# Nanobody substitutions at the surface of a GIY-YIG nuclease family protein

The target is a GIY-YIG nuclease family protein, or possibly one domain of it, from the PVC group of bacteria. Its binding site spans a stretch of strand, neighbouring helices and the end of the chain. The binder is a 116-residue nanobody that meets this site through its three variable loops, CDR1, CDR2 and CDR3.

Target sequence: MARVSLSESISASDPRPAAYALLSASRQYIYKGACRNLKERLRDHQAGRCPKTRHRRPLELLHFEYCRDYSEALKMETFLKSGQGRKMLKSLLSE

Starting nanobody: QVQLVESGGGLVQPGGRLRLSCAASGFTYPPISVQWYRQSPGTERELVAAINSYLGSTDYGDSVKGRFTISRDNAKTTVYLEMNSLKPEDTATYYCSARRRGREYWGRGTQVTVSS

Structure prediction before any mutation:
């Protein structure tokens, strides 16, 4: 019921390549991205340095997958943006 | 509720083999990736193996390459770690982990002891 804060997610995350999904405060928008360093990228989102999510804060880290490198992160981002990825992410909302 | 349950650990002699299982339940969508970690007393947890079902990729720690194999069943509810040519240095508690809703979940662990 209570939302996990982005600060808690940042604290728990590693500075590793990853694909991720962020849930907006309204719960009606899911941002999907890939990064070389998950911890730093989540800090950027929290600080409002990412235009696409700046006005949708506070954000929740809905899902993430660490990857071996950025190339794999981009492939995982493609999954998150796919129909199957959307279905998986929506199933997490019902939890 | 989300659960990961490891099984298959035990006592074996050097050169022996074991198969560990990680049974996942309570996930509304099967975990995309599952990892095996191990930890000995006084050491940090180390990655043993990982499988990513979407990418079709596996990854292994250097000390276990060629001896351990990670796989999963077709239903994607159980992940296996086949351990061959076991050595005393493989003695550890083995944990599986998966991620959901921005958090990492861990099983209770299963003990593997390799000793003559």
């Amino acid at each position: 019921m209570a939302r996990v804060s982005l600060s808690e997610s940042i604290s728990a995350s590693d500075p590793r390549p990853a694909a991720y999904a962020l849930l907006s405060a309204s719960r009606q928008y899911i941002y999907k991205g890939a990064c070389r360093n998950l911890k730093e990228r989540l800090r950027d989102h929290q600080a409002g340095r990412c235009p696409k999510t700046r006005h949708r804060r506070p954000l929740e880290l809905l899902h993430f997958e660490y990857c071996r490198d950025y190339s794999e992160a981009l492939k995982m981002e493609t999954f998150l943006k796919s129909g199957q990825g959307r279905k998986m992410l929506k199933s997490l909302l019902s939890e | 509720q989300v659960q990961l349950v490891e099984s298959g650990g035990g006592l074996v002699q050097p050169g022996g083999r074991l198969r560990l299982s990680c049974a996942a339940s309570g996930f509304t969508y099967p975990p995309i990736s599952v990892q095996w970690y191990r930890q000995s007393p006084g050491t940090e947890r180390e990655l043993v193996a990982a499988i990513n079902s979407y990418l079709g990729s596996t990854d292994y720690g250097d000390s276990v390459k060629g001896r351990f194999t990670i796989s999963r069943d077709n239903a994607k509810t159980t992940v296996y770690l086949e351990m061959n040519s076991l050595k005393p240095e493989d003695t550890a508690t083995y944990y599986c982990s998966a991620r959901r809703r921005g958090r990492e979940y861990w099983g209770r662990g299963t003990q593997v002891t390799v000793s003559s």

Numbering is sequential along each chain and follows no antibody scheme. All structures and binding outcomes here are predictions, with no measured affinities behind them. Each mutant is built on the best design so far and compared with it, and substitutions always refer to the binder.

## p.Leu55Phe and p.Gly102Asn

Introducing p.Leu55Phe and p.Gly102Asn sharply lowers predicted affinity. In the starting design, CDR2 Leu55 rests against target helix residues Glu72, Lys75 and Met76, while CDR3 Gly102 hydrogen-bonds to target Leu62, backbone to backbone. The mutant cannot be placed reliably, so either larger side chain could be responsible.

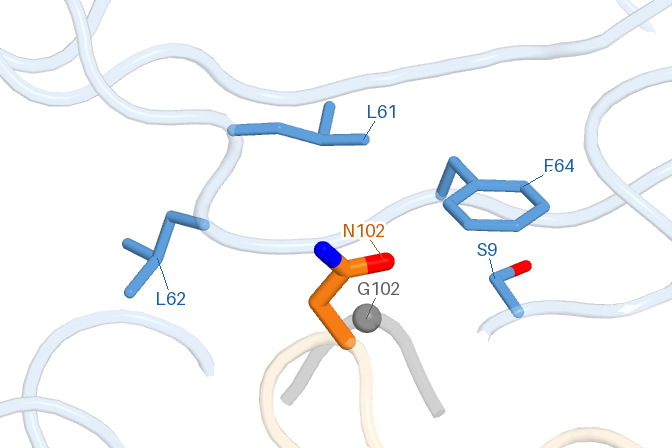
The p.Gly102Asn site near target Leu61, Leu62 and Phe64, with the old side chain gray, the new one orange and target residues blue. Only one of the repeated predictions is pictured each time, with dashes for its possible hydrogen bonds; the text follows the consensus of the predictions, so the two can differ.

## p.Asn52Val, p.Tyr54Asn, p.Arg99Lys and p.Arg101Glu

Together, p.Asn52Val, p.Tyr54Asn, p.Arg99Lys and p.Arg101Glu have this effect: modelled affinity falls steeply. Originally, Asn52 grazes target Met76, Tyr54 covers Met76 and Phe79, Arg99 lies against Phe64 and Tyr66, and Arg101 forms a salt bridge with Glu60. Reversing that last charge may cause repulsion, but no dependable binding arrangement emerges to support this.

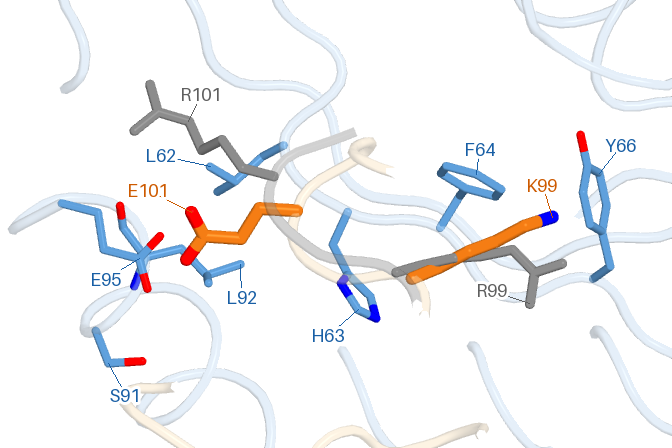
The p.Arg101Glu and p.Arg99Lys sites, overlaid on the earlier design's pose, near target Leu62, Phe64, Tyr66 and Leu92.

## p.Tyr29Gln, p.Ser33Arg, p.Thr58Asp and p.Arg100Lys

If p.Tyr29Gln, p.Ser33Arg, p.Thr58Asp and p.Arg100Lys are engineered in, the target is expected to find the binder a much looser partner. Beforehand, Tyr29 contacts target Met88, Ser33 hydrogen-bonds to Glu65, Thr58 skirts Arg68, and Arg100 pairs with Glu95. The mutant's placement is uncertain, although crowding by arginine at position 33 is one plausible cause.

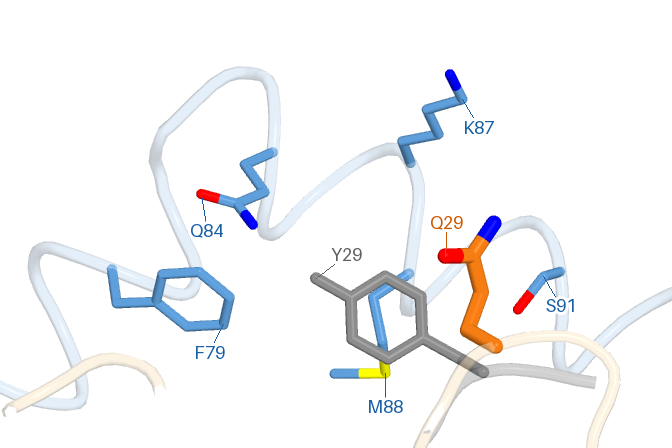
The p.Tyr29Gln site beside target Phe79, Gln84 and Met88.

## p.Tyr29Pro

Predicted binding strength for p.Tyr29Pro is higher than for the best design so far. Proline keeps tyrosine's contact with target Met88, and its ring may stiffen CDR1. Elsewhere, framework Tyr37 gains hydrogen bonds to target Asp14 and Arg16, and framework Leu47 meets Arg16, while Arg100 loses packing against Glu95. Pro29 is carried forward.

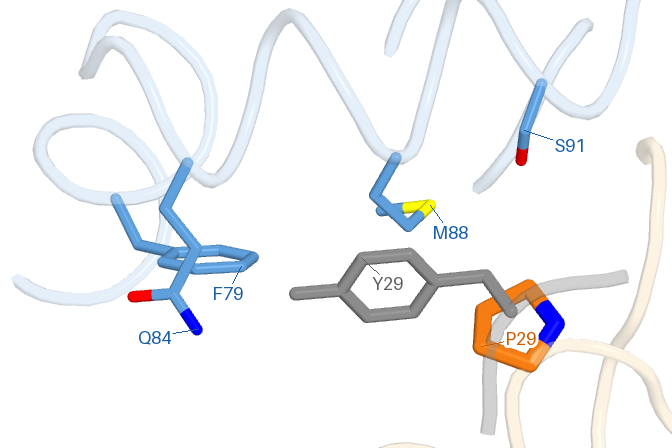
The p.Tyr29Pro site beside target Phe79, Met88 and Ser91.

## p.Leu55Tyr and p.Gly102Leu

Put simply, p.Leu55Tyr and p.Gly102Leu make the modelled binder stick far less tightly. Tyr55 gives up target Glu72 and Lys75 to lie on Met76 and Phe79. Leu102 touches target Leu61, His63 and Phe64 but lacks glycine's backbone bond to Leu62. The binder shifts and loses its new framework contacts, suggesting that at least one position cannot accommodate the bulk.

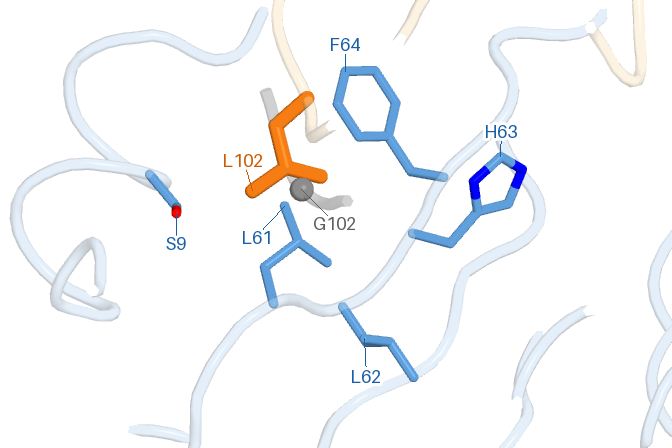
The p.Gly102Leu site near target Leu61, Leu62, His63 and Phe64.

## p.Ser57Thr

Should p.Ser57Thr be made, recognition of the target is predicted to continue essentially unaltered. Threonine retains a hydroxyl and preserves this CDR2 position's hydrogen bond to target Glu72. The Tyr37 bond to target Asp14 and the Leu47 contact with Arg16 lapse without evident cost. Ser57 stays.

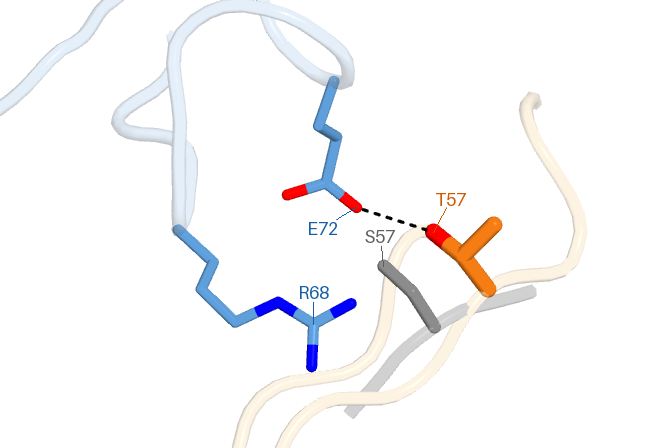
The p.Ser57Thr site beside target Arg68 and Glu72.

## p.Tyr54Val and p.Arg99Gln

Introducing p.Tyr54Val and p.Arg99Gln raises predicted affinity. Valine reaches the same hydrophobic target pair as tyrosine, Met76 and Phe79. Glutamine keeps target Phe64 but surrenders arginine's Tyr66 contact and Glu65 salt bridge. Meanwhile, Arg100 gains contact with target Leu92, Glu104 bonds to Tyr66, and Tyr37 releases Arg16. Both substitutions are carried forward, though this mutant cannot apportion the credit.

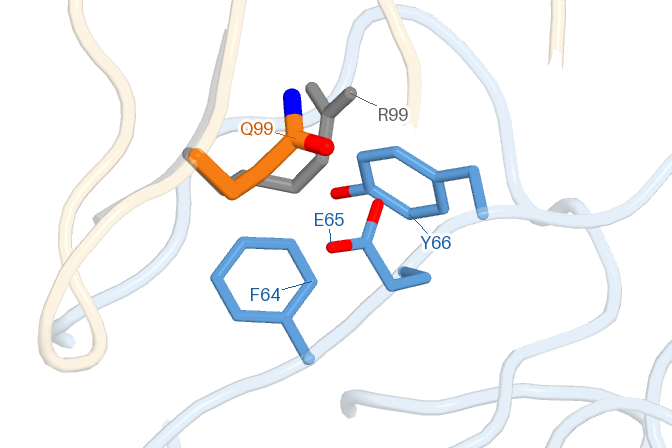
The p.Arg99Gln site beside target Phe64, Glu65 and Tyr66.

## p.Pro29Ile, p.Ile32Met, p.Ser57Gly and p.Glu104Ala

The effect of p.Pro29Ile, p.Ile32Met, p.Ser57Gly and p.Glu104Ala is a large drop in computed affinity. Ile29 settles against target Met88 and Leu92, while Met32 leaves Glu65 and Met76 for His63 and Met88. Gly57 cannot keep the hydroxyl bond to target Glu72, and Ala104 loses the bonds to Ser11, Ala12 and Tyr66. The backbone bonds from Ser33 and Gly102 also vanish, so the penalty may reflect accumulated polar losses.

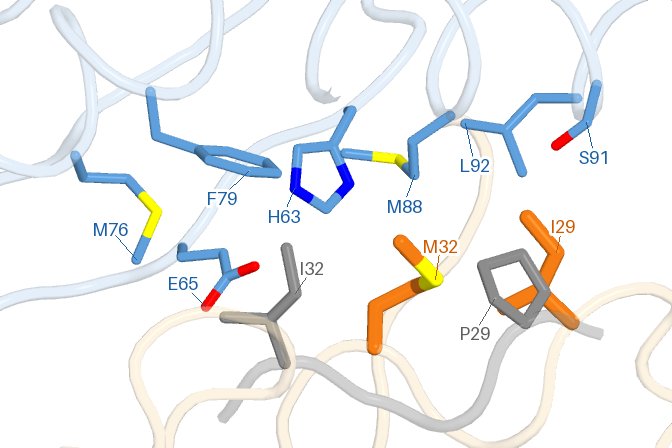
The p.Ile32Met and p.Pro29Ile sites among target His63, Glu65, Met76, Met88 and Leu92.

## p.Ser33Gly

If p.Ser33Gly is engineered in, the target is expected to find the binder a looser partner. Serine bonds to target Glu65 through both side chain and backbone, whereas glycine here only brushes it. Neighbouring Ile32 also loses target Glu65 and Met76. Asn52 picks up contacts with both, and with Glu72, but these apparently do not compensate in this background.

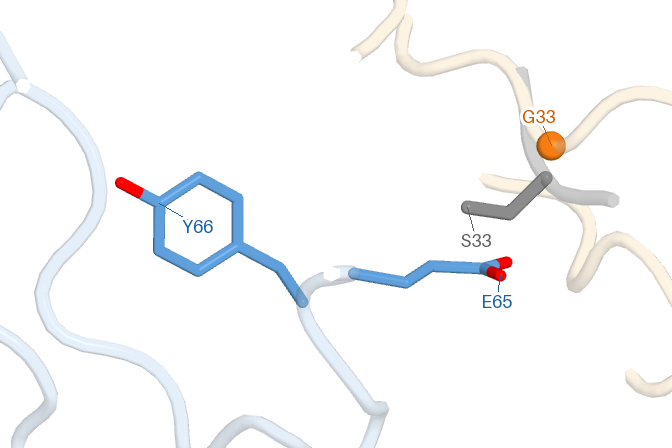
The p.Ser33Gly site beside target Glu65 and Tyr66.

## p.Ser57Thr with Val54 and Gln99 present

Predicted binding strength for p.Ser57Thr seems level with the best design so far. The hydrogen bond to target Glu72 persists, and threonine adds a contact with Arg68 that brings no apparent benefit. Serine is retained.

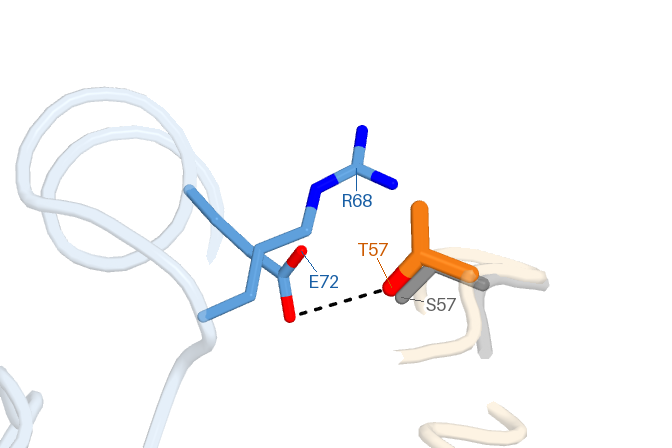
The p.Ser57Thr site with target Arg68 and Glu72.

## p.Ile32Leu

Put simply, p.Ile32Leu leaves the modelled binder sticking about as before. Leucine keeps target Glu65 but loses Met76, while Gln99 gains Tyr66. This CDR1 position seems to tolerate either branching pattern, and Ile32 stays.

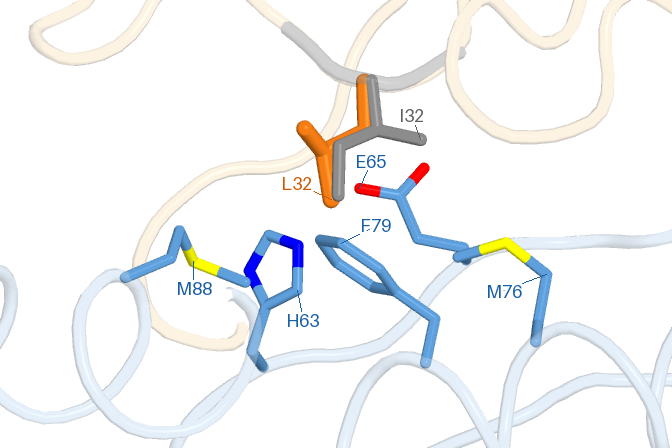
The p.Ile32Leu site near target Glu65, Met76 and Phe79.

## p.Arg103Lys

Should p.Arg103Lys be made, predicted recognition remains much the same. The positive charge is conserved, and a glancing contact with target Phe64 gives way to packing against Val4. Tyr37 regains target Arg16, perhaps offsetting lost contacts from Ser33, Leu47 and Glu104. Arg103 is kept.

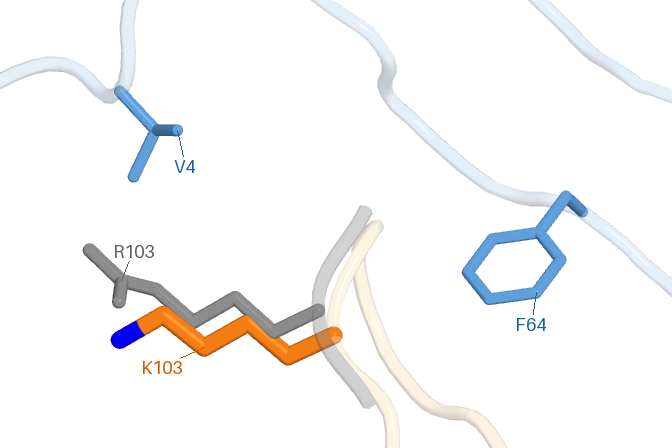
The p.Arg103Lys site near target Val4 and Phe64.

## p.Pro29Thr and p.Asn52Ser

Introducing p.Pro29Thr and p.Asn52Ser greatly lowers predicted affinity. Position 29 trades light contact with target Met88 and Ser91 for a marginal one with Glu95. Ser52 bonds to target Glu65, but the Ser33 backbone no longer does, and Ile32 moves from Met76 to Met88. Removing proline may let CDR1 rearrange, although neither substitution is isolated.

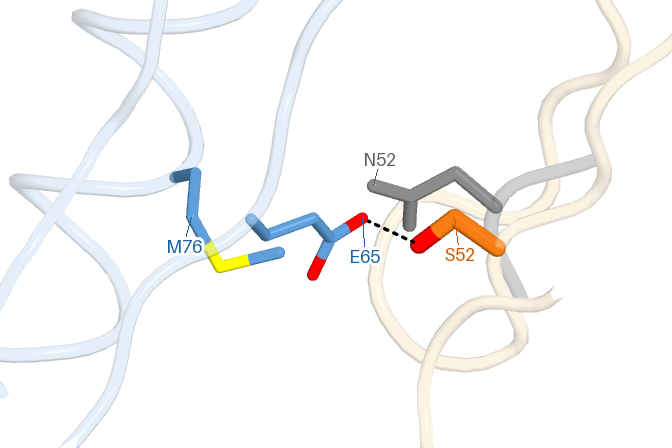
The p.Asn52Ser site beside target Glu65 and Met76.

## p.Ser33Gly, p.Ser53Phe, p.Ser57Thr and p.Arg101Lys

Combined, p.Ser33Gly, p.Ser53Phe, p.Ser57Thr and p.Arg101Lys have this effect: computed affinity rises. Arg101 pairs with target Glu60 but sits near the like-charged Arg27. Lys101 leaves both, and Leu62, to lie against Leu92 and Glu95 and bond to their backbones, possibly relieving repulsion. Gly33 now keeps the backbone bond to target Glu65, Thr57 holds Glu72, and position 53 still makes no persistent contact.

All four are carried forward, with no single one established as the cause. Since p.Ser33Gly alone weakens predicted binding, its effect either depends on context or is outweighed here.

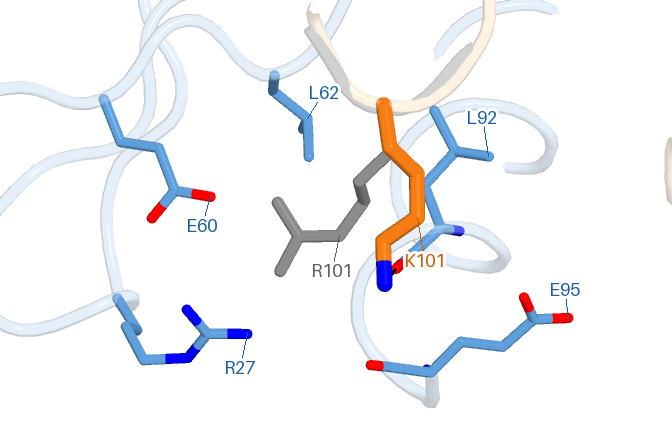
The p.Arg101Lys site among target Arg27, Glu60, Leu62, Leu92 and Glu95.

## p.Glu104Arg

If p.Glu104Arg is engineered in, the target is expected to find the binder a looser partner. Glutamate now only skims target Phe64 and Tyr66, whereas arginine lies against Tyr66 and forms a salt bridge with Asp14. These added contacts do not explain the decline.

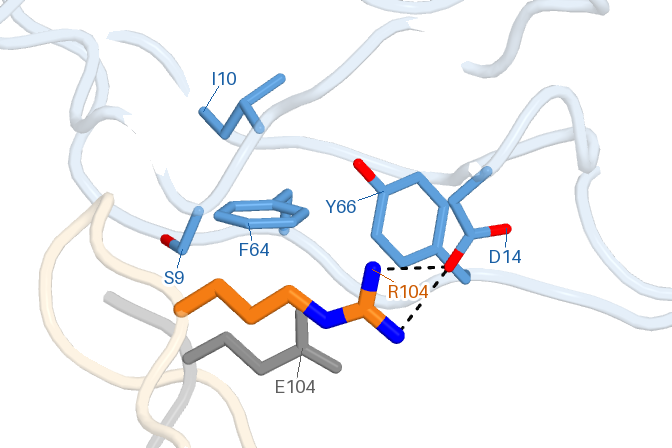
The p.Glu104Arg site near target Asp14, Phe64 and Tyr66.

## p.Thr28Asn and p.Glu104Leu

Predicted binding strength with p.Thr28Asn and p.Glu104Leu is lower than for the best design so far. In CDR1, Asn28 loses threonine's hydrogen bond to target Glu95, while Leu104 gains firmer contact with Phe64. The missing bond may matter, but so may the loss of Glu104.

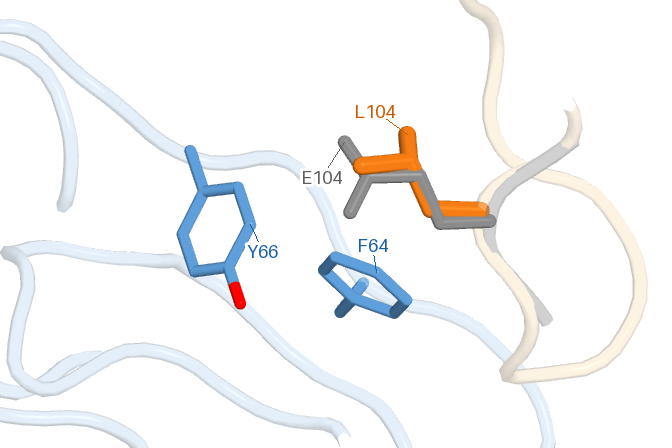
The p.Glu104Leu site beside target Phe64 and Tyr66.

## p.Pro29Tyr, p.Ile32Leu, p.Gly33Leu and p.Lys101Arg

Put simply, p.Pro29Tyr, p.Ile32Leu, p.Gly33Leu and p.Lys101Arg make the modelled binder stick much less tightly. Tyr29 keeps target Met88 and Leu32 adds Phe79, but Leu33 lacks the backbone bond to Glu65. Arg101 returns to target Glu60 and the vicinity of Arg27, while Thr57 and Thr58 lose their bonds to Glu72 and Arg68. Bulk at position 33 is a plausible contributor among several.

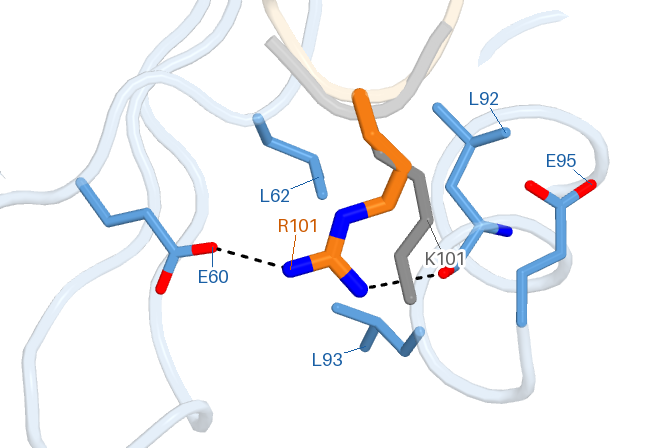
The p.Lys101Arg site near target Glu60, Leu62, Leu92 and Glu95.

## p.Gln99Arg

Should p.Gln99Arg be made, recognition is predicted to deteriorate. Glutamine contacts only target Phe64, whereas arginine also bonds to its backbone, reaches Tyr66 and forms a salt bridge with Glu65. However, Gly33 loses its bond to target Glu65, suggesting that arginine competes with CDR1 for that residue. This isolated reversal supports glutamine in the present background.

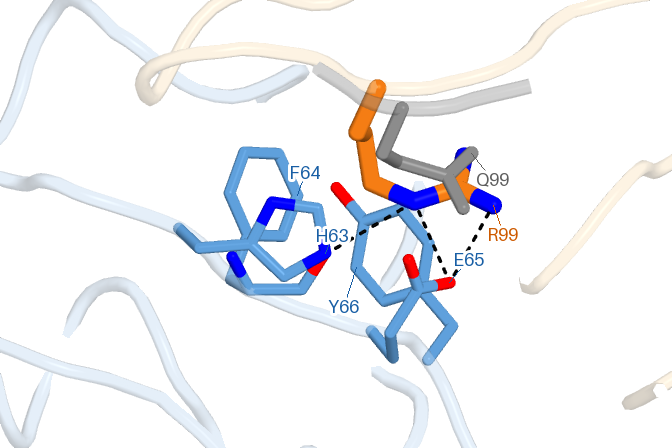
The p.Gln99Arg site beside target Phe64, Glu65 and Tyr66.

## p.Ile32Phe, p.Lys101Arg, p.Gly102Phe and p.Arg103Asn

Introducing p.Ile32Phe, p.Lys101Arg, p.Gly102Phe and p.Arg103Asn lowers predicted affinity substantially. Phe32 adds target His63 and Met88, and Arg101 exchanges Glu95 for Glu60 and His63. Phe102 meets target Ser9 and Leu61 but forfeits the Leu62 backbone bond, while Asn103 loses arginine's hold on Met1, Ala2 and Val4. The extra aromatic contacts apparently cannot offset a rearranged CDR3.

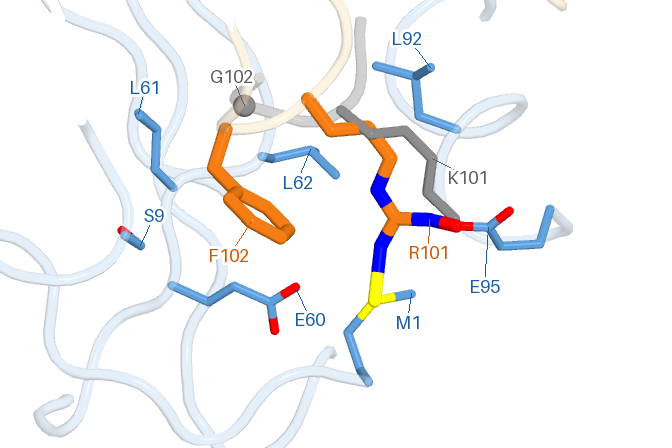
The p.Lys101Arg and p.Gly102Phe sites near target Ser9, Glu60, Leu61, Leu62 and Leu92.

## The resulting design

The best design overall carries p.Tyr29Pro, p.Ser33Gly, p.Ser53Phe, p.Tyr54Val, p.Ser57Thr, p.Arg99Gln and p.Arg101Lys. It is predicted to bind far better than the starting nanobody, with a confidently modelled interface.

Final sequence: QVQLVESGGGLVQPGGRLRLSCAASGFTPPPIGVQWYRQSPGTERELVAAINFVLGTTDYGDSVKGRFTISRDNAKTTVYLEMNSLKPEDTATYYCSAQRKGREYWGRGTQVTVSS

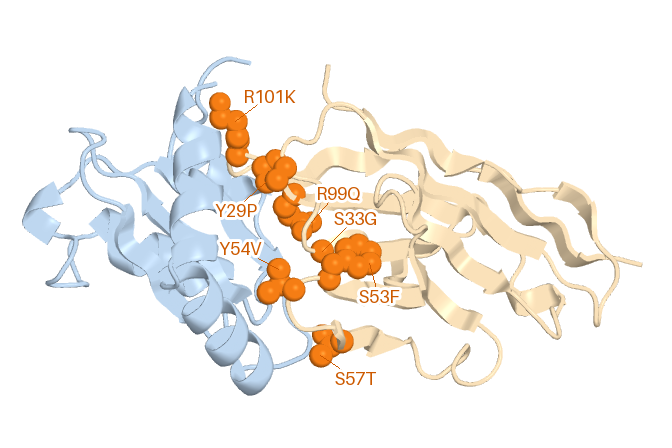
The final complex, with the target pale blue, the binder pale orange and side chains that differ from the start as orange spheres.

## What the target wants from a binder

Against the target's helices, the predictions favor compact hydrophobic side chains: Pro29 at Met88, isoleucine or leucine at position 32 near Glu65 and Met76, Val54 at Met76 and Phe79, and Leu55 at Glu72, Lys75 and Met76. Hydroxyl groups suit the target's acidic residues, with Thr28 bonding to Glu95 and serine or threonine at position 57 to Glu72.

Along the target's strand, they favor small residues that allow backbone hydrogen bonds: Gly102 opposite Leu62, and serine or, in the final combination, glycine at position 33 opposite Glu65. Neutral Gln99 suits target Phe64. The basic run of Arg100, Lys101 and Arg103 holds the ends of the target chain, and Glu104 is best retained despite its slight contact.

The predictions disfavor arginine at positions 99 and 104, despite the salt bridges it forms. They also argue against bulk at positions 33, 55 and 102 and against replacing Pro29, although that evidence comes mostly from combined substitutions. On this surface, additional contacts are not in themselves a sign of stronger predicted binding.